# Nanobody variants against a Megamonas tetratricopeptide repeat-containing protein

The target is a tetratricopeptide repeat-containing protein from Megamonas.

Target sequence: MFSFLKNLFGTNNNENSDNENIKKTIDTESLEKEFIQLKEQLSTSNDNNIIEILNKLGEVCTNLNKIDDAISYYEQSLKKQPTLGKASTDLLKLYNIKRKEASLAKDDNLIQFYLEKIDNLMKLNKETMKKSITY

Starting nanobody sequence: EVQLVESGGGLVQPGGSLTLSCAASGFDVSDNLMAWYRQAPGKKRELVAFINSLGRTNYMDSVKGRFTISRDNAKNSVYLQMNSLRAEDTAVYYCAAAIMSRGPPSWGQGTLVTVSS

Predicted starting complex, target first:
Amino acid sequence: MFSFLKNLFGTNNNENSDNENIKKTIDTESLEKEFIQLKEQLSTSNDNNIIEILNKLGEVCTNLNKIDDAISYYEQSLKKQPTLGKASTDLLKLYNIKRKEASLAKDDNLIQFYLEKIDNLMKLNKETMKKSITY
Amino acid sequence: EVQLVESGGGLVQPGGSLTLSCAASGFDVSDNLMAWYRQAPGKKRELVAFINSLGRTNYMDSVKGRFTISRDNAKNSVYLQMNSLRAEDTAVYYCAAAIMSRGPPSWGQGTLVTVSS
């Protein structure tokens, strides 16, 4: 996940400047085309596929380093159908990225905001896990 | 192929201790939400504890302070340390992993814990 995040507030590659280069480790053009295709699919899809499209948008936005957009798509997905799988796990990691960035910026309000997001996701996970109980 | 294999169950006296293990293969425990559930005879399966990919843990109220979930990433394993065991802790304990983006978690076969004087 995070290997594609080039404008990471928590990424530090500046101490020697030897490793500071702009490498195309991902095909940004291909990802941007996929994003447009997914947005079109979202606008024309029925209810059966919306969650899968939202999850793919979250992944594509993460790989494009559009962290706020990725968070929004994963939040929409979990609101429609809570799950413990990849959408929840990725969202947790994205919240932690934002919390770490807020810590580096010494922004106490934003730190608390993302700590609350993490806590709420744990509550959602706990409630989701209770619903998987077999009778 | 995803596999979860629980071990460490057995017969123990009230107040005793037991450590359950869950060996995982086919995925990394460090990247996923891992949980222990239990099911007593004639009862619904219930969540006991979970640990997320950040290492944060949560417990059902009746086991807080007595049970500890942990993981060992090098062994790709999850553990449940159970202390101060009570008769009502008697159950089959299941390790579970939330790997799929949808659907139920992956389950192991379970390990029986019997707490009896």

Every structure and binding outcome here comes from computation rather than experiment.

## F to I at position 50

Following the swap of F to I at position 50, the binder is predicted to bind the target more weakly. In the starting design, F50 in CDR2 rests against target M122, K126 and M129. The candidate cannot be placed reliably, but a smaller, branched side chain plausibly covers less of that surface. The starting design remains the running best.

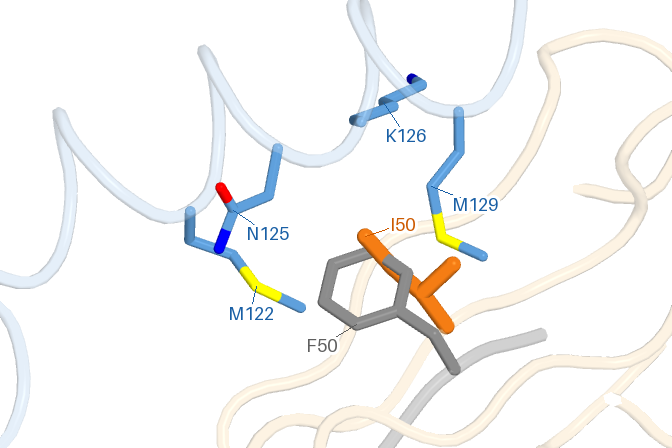
F to I at position 50, with the old side chain in gray, the new one in orange and target M122, N125, K126 and M129 in blue. Here and below, any dashes link polar atoms that lie close in one sampled model; only those that persist from model to model count as bonds in the text.

## F to E at position 50 and R to T at position 102

Note on F to E at position 50 with R to T at position 102: predicted binding goes down sharply. One swap puts a charge where the ring meets the target's methionines, and the other removes a CDR3 arginine that touches target I51. No dependable pose emerges, and the two effects cannot be separated. Neither swap is kept.

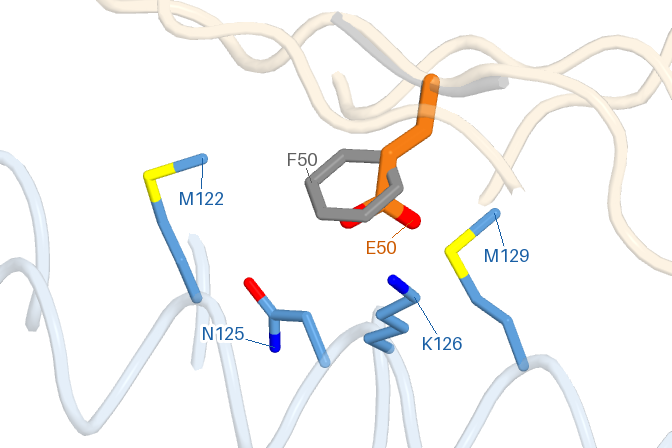
F to E at position 50, laid onto the earlier pose beside target M122, N125, K126 and M129.

## L to V at position 54 and A to V at position 98

Swapping L to V at position 54 and A to V at position 98 severely compromises predicted affinity. In the running best, L54 in CDR2 meets target L92 and N96, while A98 in CDR3 meets target L84. Valine may be too short at the first site or awkwardly branched at the second, though the candidate's placement is too uncertain to tell. Both swaps are dropped.

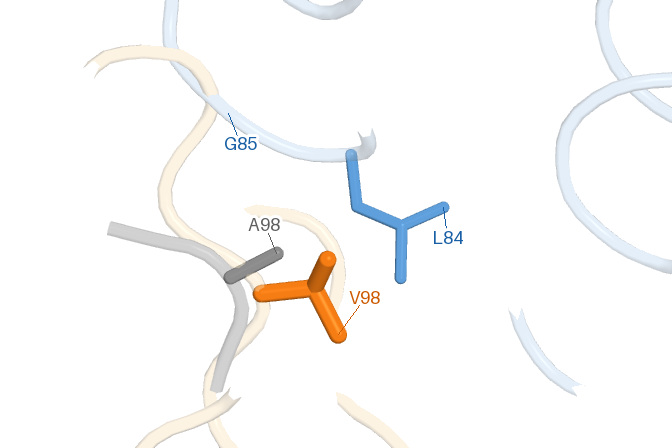
A to V at position 98, laid onto the earlier pose beside target L84 and G85.

## N to E at position 52

Were the binder to take on N to E at position 52, the expected result would be a large loss of binding. N52 in CDR2 lies against target L92. The candidate has no reliable pose, but a longer, charged side chain likely fits poorly beside that leucine. The binder keeps N52.

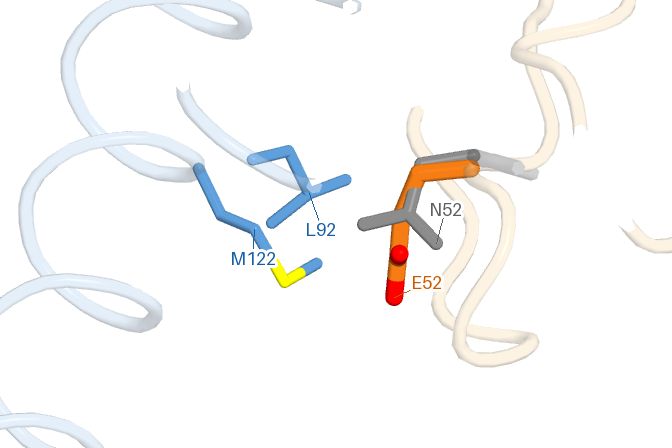
N to E at position 52, with target L92 and M122.

## F to L at position 50

Swapping F to L at position 50 probably impairs binding, according to the prediction. Leucine still reaches target M122, K126 and M129, while target M122 gains a contact with binder N52 and loses one with binder R56. Since isoleucine also falls short, the broad aromatic ring seems to offer more than hydrophobicity alone. The binder keeps F50.

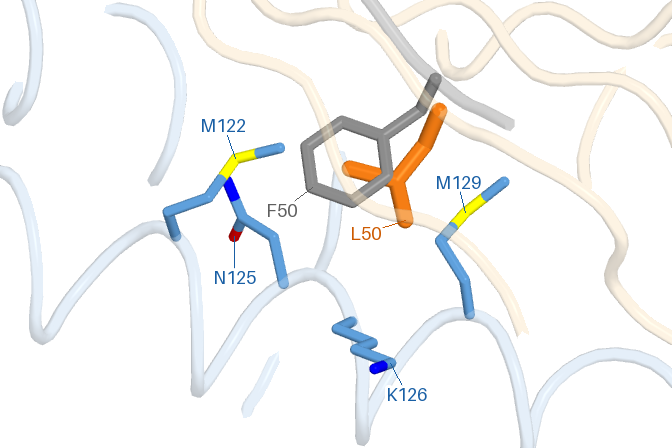
F to L at position 50, with target M122, N125, K126 and M129.

## A to Y at position 98

Following the swap of A to Y at position 98, the binder is predicted to bind far more strongly. Alanine touches only target L84, whereas tyrosine spans from that loop residue to M129 on a target helix. Binder L33 also picks up target L84, and binder R102 picks up target T83, although the backbone of binder S101 loses its hydrogen bond to that threonine. The ring probably fills hydrophobic space that alanine leaves open. This candidate becomes the running best.

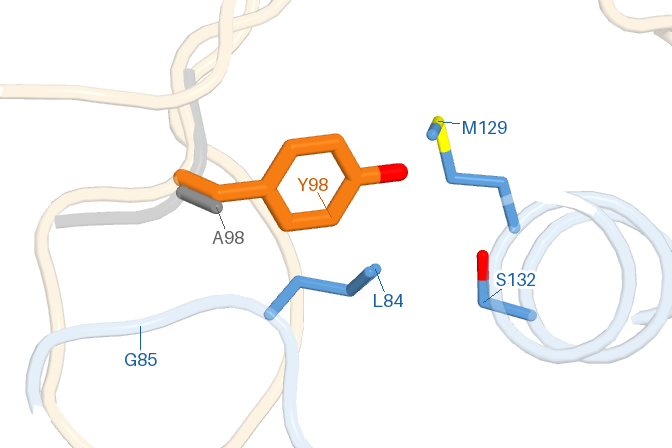
A to Y at position 98, with target L84, G85, M129 and S132.

## R to P at position 56 and Y to D at position 98

Note on R to P at position 56 with Y to D at position 98: computed binding goes down. In the running best, R56 in CDR2 lies along the target helix carrying I118 and M122, and Y98 bridges target L84 and M129. The candidate docks differently, with its proline grazing target T25 and its aspartate grazing target K39. Losing both large side chains may undermine the original pose, and neither swap is kept.

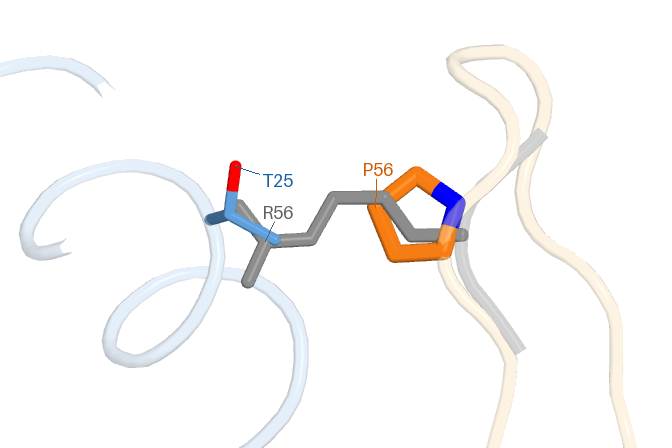
R to P at position 56, with the old binder laid onto the new pose near target T25.

## Y to V at position 98

The Y to V swap at position 98 greatly compromises predicted affinity. No trustworthy pose results, but valine is presumably too short to join target L84 and M129 as tyrosine does. The running best retains Y98.

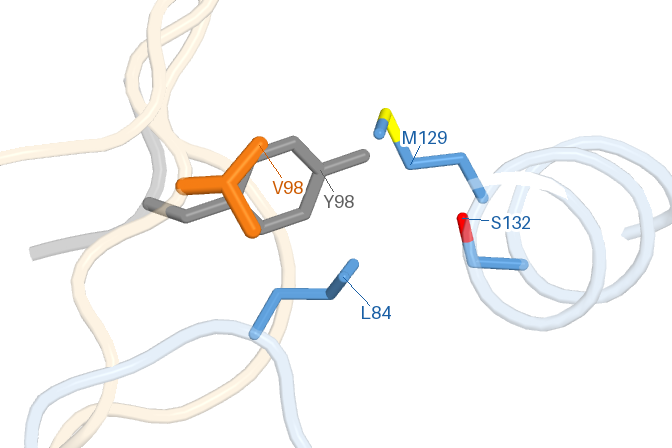
Y to V at position 98, laid onto the earlier pose beside target L84, M129 and S132.

## F to E at position 50 and Y to W at position 98

Were the binder to take on F to E at position 50 and Y to W at position 98, the modelled result would be a steep loss of binding. Both original rings touch target M129, and the candidate has no clear placement. The charge at position 50 could be enough to explain this, so tryptophan cannot be judged separately. Both swaps are set aside.

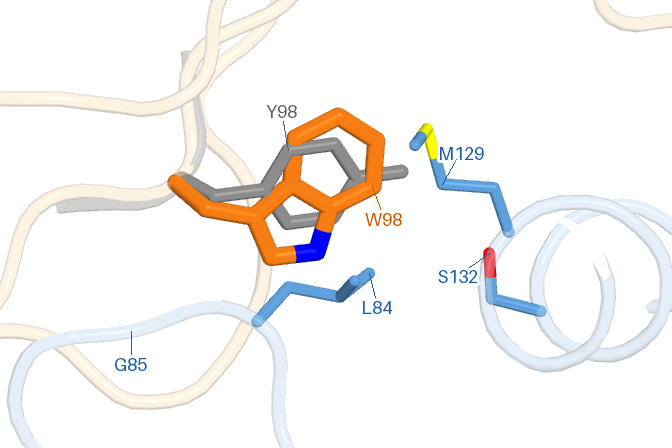
Y to W at position 98, laid onto the earlier pose beside target L84, G85, M129 and S132.

## Y to I at position 98 and R to E at position 102

Swapping Y to I at position 98 and R to E at position 102 is expected to impair binding badly. The binder gives up its ring against target L84 and M129, along with an arginine that touches target I51 and T83 and hydrogen-bonds to target Q81. With the pose unresolved, lost packing, charge reversal or both could be responsible. The running best is unchanged.

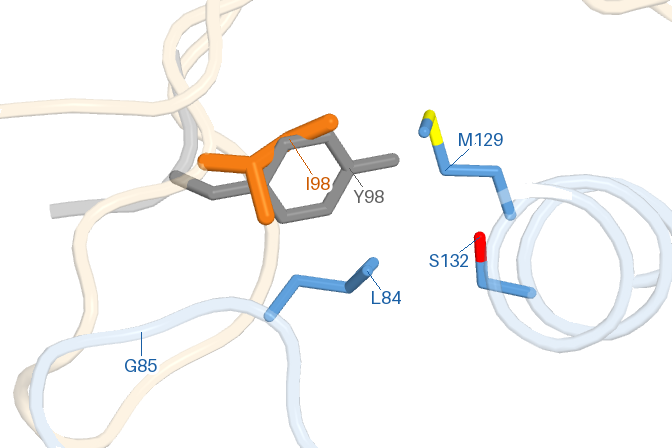
Y to I at position 98, laid onto the earlier pose beside target L84, G85, M129 and S132.

## L to G at position 33 and S to Y at position 101

Following L to G at position 33 and S to Y at position 101, the binder is predicted to bind much more weakly. L33 in CDR1 contacts target L84, N125 and M129, while S101 in CDR3 only brushes target T83, G85 and K86. Glycine may leave a cavity and tyrosine may crowd the target loop, but there is no firm pose to check either idea. Neither swap carries forward.

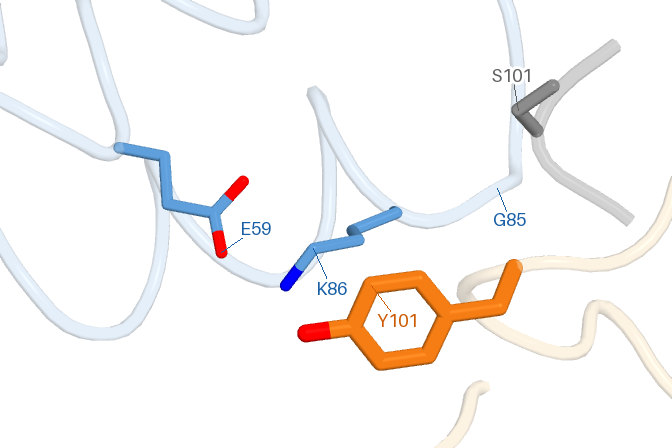
S to Y at position 101, laid onto the earlier pose beside target E59, G85 and K86.

## Y to I at position 98 and R to P at position 102

Note on Y to I at position 98 with R to P at position 102: predicted binding falls a long way. Isoleucine holds target L84 but misses M129, and proline makes no lasting contact in place of the arginine's. Binder L33 also loses target L84. Added packing between binder Y37 and target M129 apparently cannot compensate, and the pair is dropped.

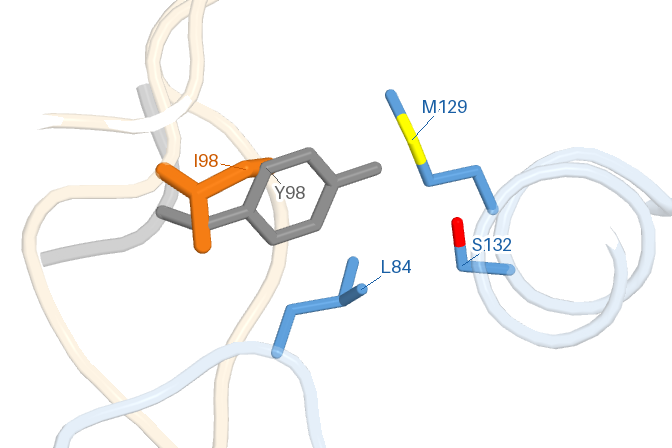
Y to I at position 98, with target L84, M129 and S132.

## D to T at position 28 and M to N at position 100

Swapping D to T at position 28 and M to N at position 100 boosts predicted affinity. Both before and after, position 28 in CDR1 has no stable target contact, and position 100 in CDR3 only skims target G85 and K86. Their own contacts do not explain the gain, though a new salt bridge between binder R102 and target E52 may contribute. Both swaps enter the running best, with neither credited alone.

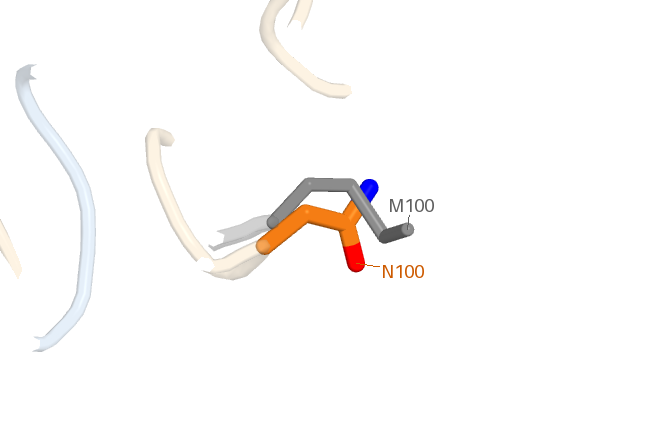
M to N at position 100, with no target residue close enough to draw.

## L to Q at position 54 and Y to Q at position 59

Were the binder to take on L to Q at position 54 and Y to Q at position 59, a major loss of binding would be expected. In the running best's CDR2, L54 sits against target L92, N96 and I118, and the Y59 backbone hydrogen-bonds to target K126. The candidate adopts another pose in which neither glutamine holds a contact. Replacing a hydrophobic leucine with a polar side chain is one possible cause. Both swaps are discarded.

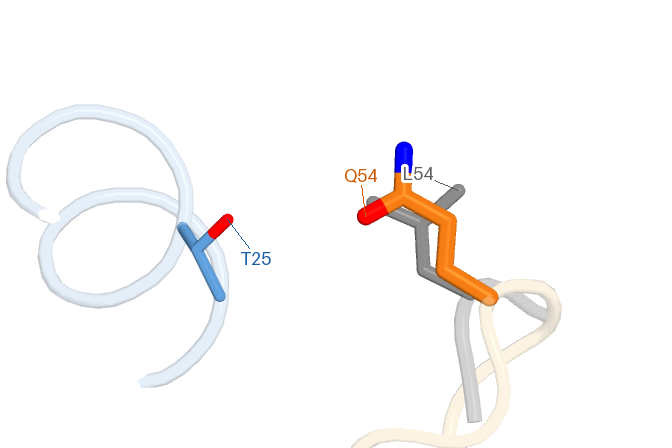
L to Q at position 54, with the old binder laid onto the new pose near target T25.

## S to N at position 53

Swapping S to N at position 53 probably improves binding, as modelled. S53 in CDR2 only grazes target T89, L92 and K93, whereas asparagine nestles against T89 and hydrogen-bonds to its backbone. The amide's extra reach seems to outweigh two costs: binder R102 loses its salt bridge to target E52, and binder R56 comes near the similarly charged target R99. This candidate becomes the running best.

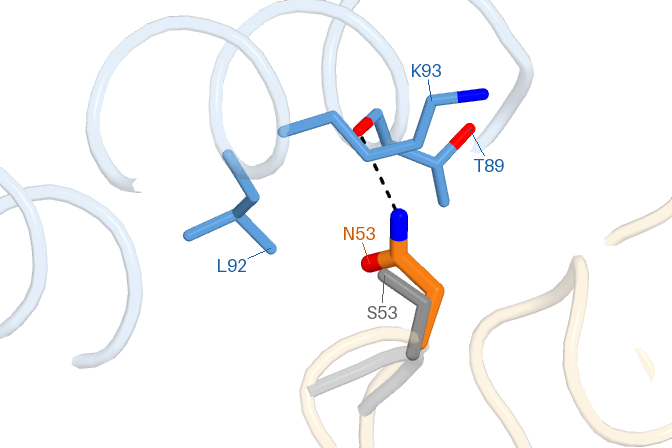
S to N at position 53, with target T89, L92 and K93.

## D to L at position 31

Following the swap of D to L at position 31, the binder is predicted to bind about as strongly as before. Either residue at this CDR1 position makes only glancing contact with target T89, which may be why the chemistry matters little. The running best keeps D31.

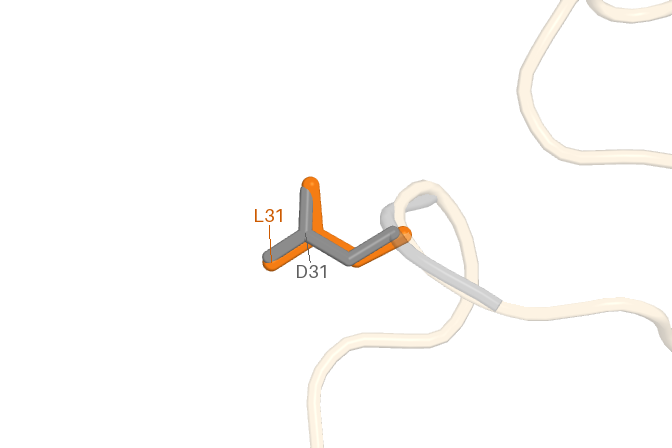
D to L at position 31, with no target residue close enough to draw.

## L to Y at position 33

Note on L to Y at position 33: computed binding drops steeply. The leucine fits against target L84 and M129, but the candidate shifts to another pose, where tyrosine hydrogen-bonds to target E32 and leans on target I36. The ring is perhaps too bulky for a patch shared with binder Y98. The swap is not kept.

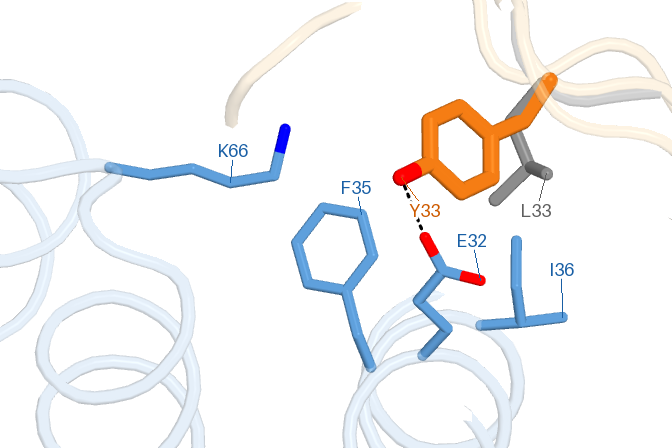
L to Y at position 33, with the old binder laid onto the new pose near target E32, F35, I36 and K66.

## Y to I at position 98

The Y to I swap at position 98 compromises predicted affinity. Isoleucine retains target L84 but loses M129, and binder R102 lets go of target Q81 and T83. This suggests that tyrosine both bridges the hydrophobic patch and helps position the rest of CDR3. The binder keeps Y98.

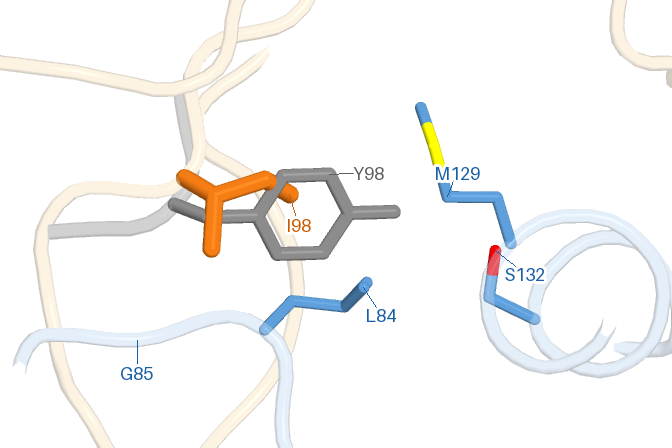
Y to I at position 98, with target L84, G85, M129 and S132.

## The overall best design

The best design carries A to Y at position 98, D to T at position 28, M to N at position 100 and S to N at position 53. It is predicted to bind far better than the start, and its interface is modelled with confidence.

Final sequence: EVQLVESGGGLVQPGGSLTLSCAASGFTVSDNLMAWYRQAPGKKRELVAFINNLGRTNYMDSVKGRFTISRDNAKNSVYLQMNSLRAEDTAVYYCAAYINSRGPPSWGQGTLVTVSS

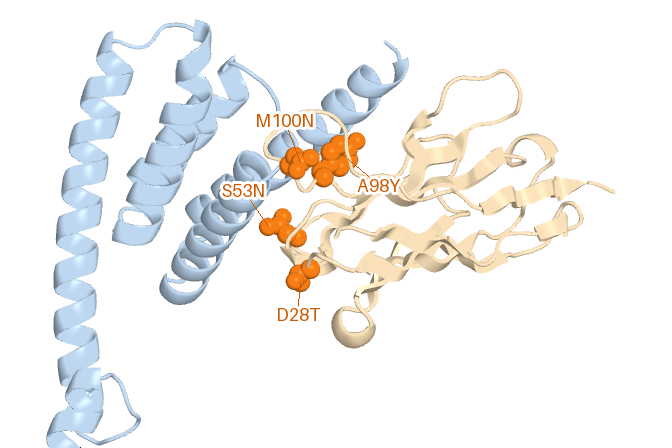
The whole final complex, with the target in pale blue, the binder in pale orange and side chains that differ from the start as orange spheres.

## What this target wants from a binder

The predictions favor close hydrophobic packing around target L84, M122 and M129. On the binder, that means a tyrosine at position 98 to reach from loop to helix, a phenylalanine at position 50 to cover both methionines, and a medium-sized leucine at position 33. Framework residues extend this surface, with binder L47 on target M129 and binder Y37 and W107 on target I133.

Around that core, the favored CDR2 has a neutral N52 against target L92, an N53 amide reaching the backbone of target T89, and L54 and R56 against target I118. Binder N58 and the Y59 backbone hydrogen-bond to target K126, and R102 in CDR3 does so to target Q81. Support for binder L54, R56, Y59 and R102 is less direct because they change only alongside other swaps, and binder T28 and N100 are favored only as a pair.

The predictions argue against aliphatic replacements for the rings at binder positions 50 and 98, acidic side chains facing the target's hydrophobic residues, and a bulky tyrosine at binder position 33.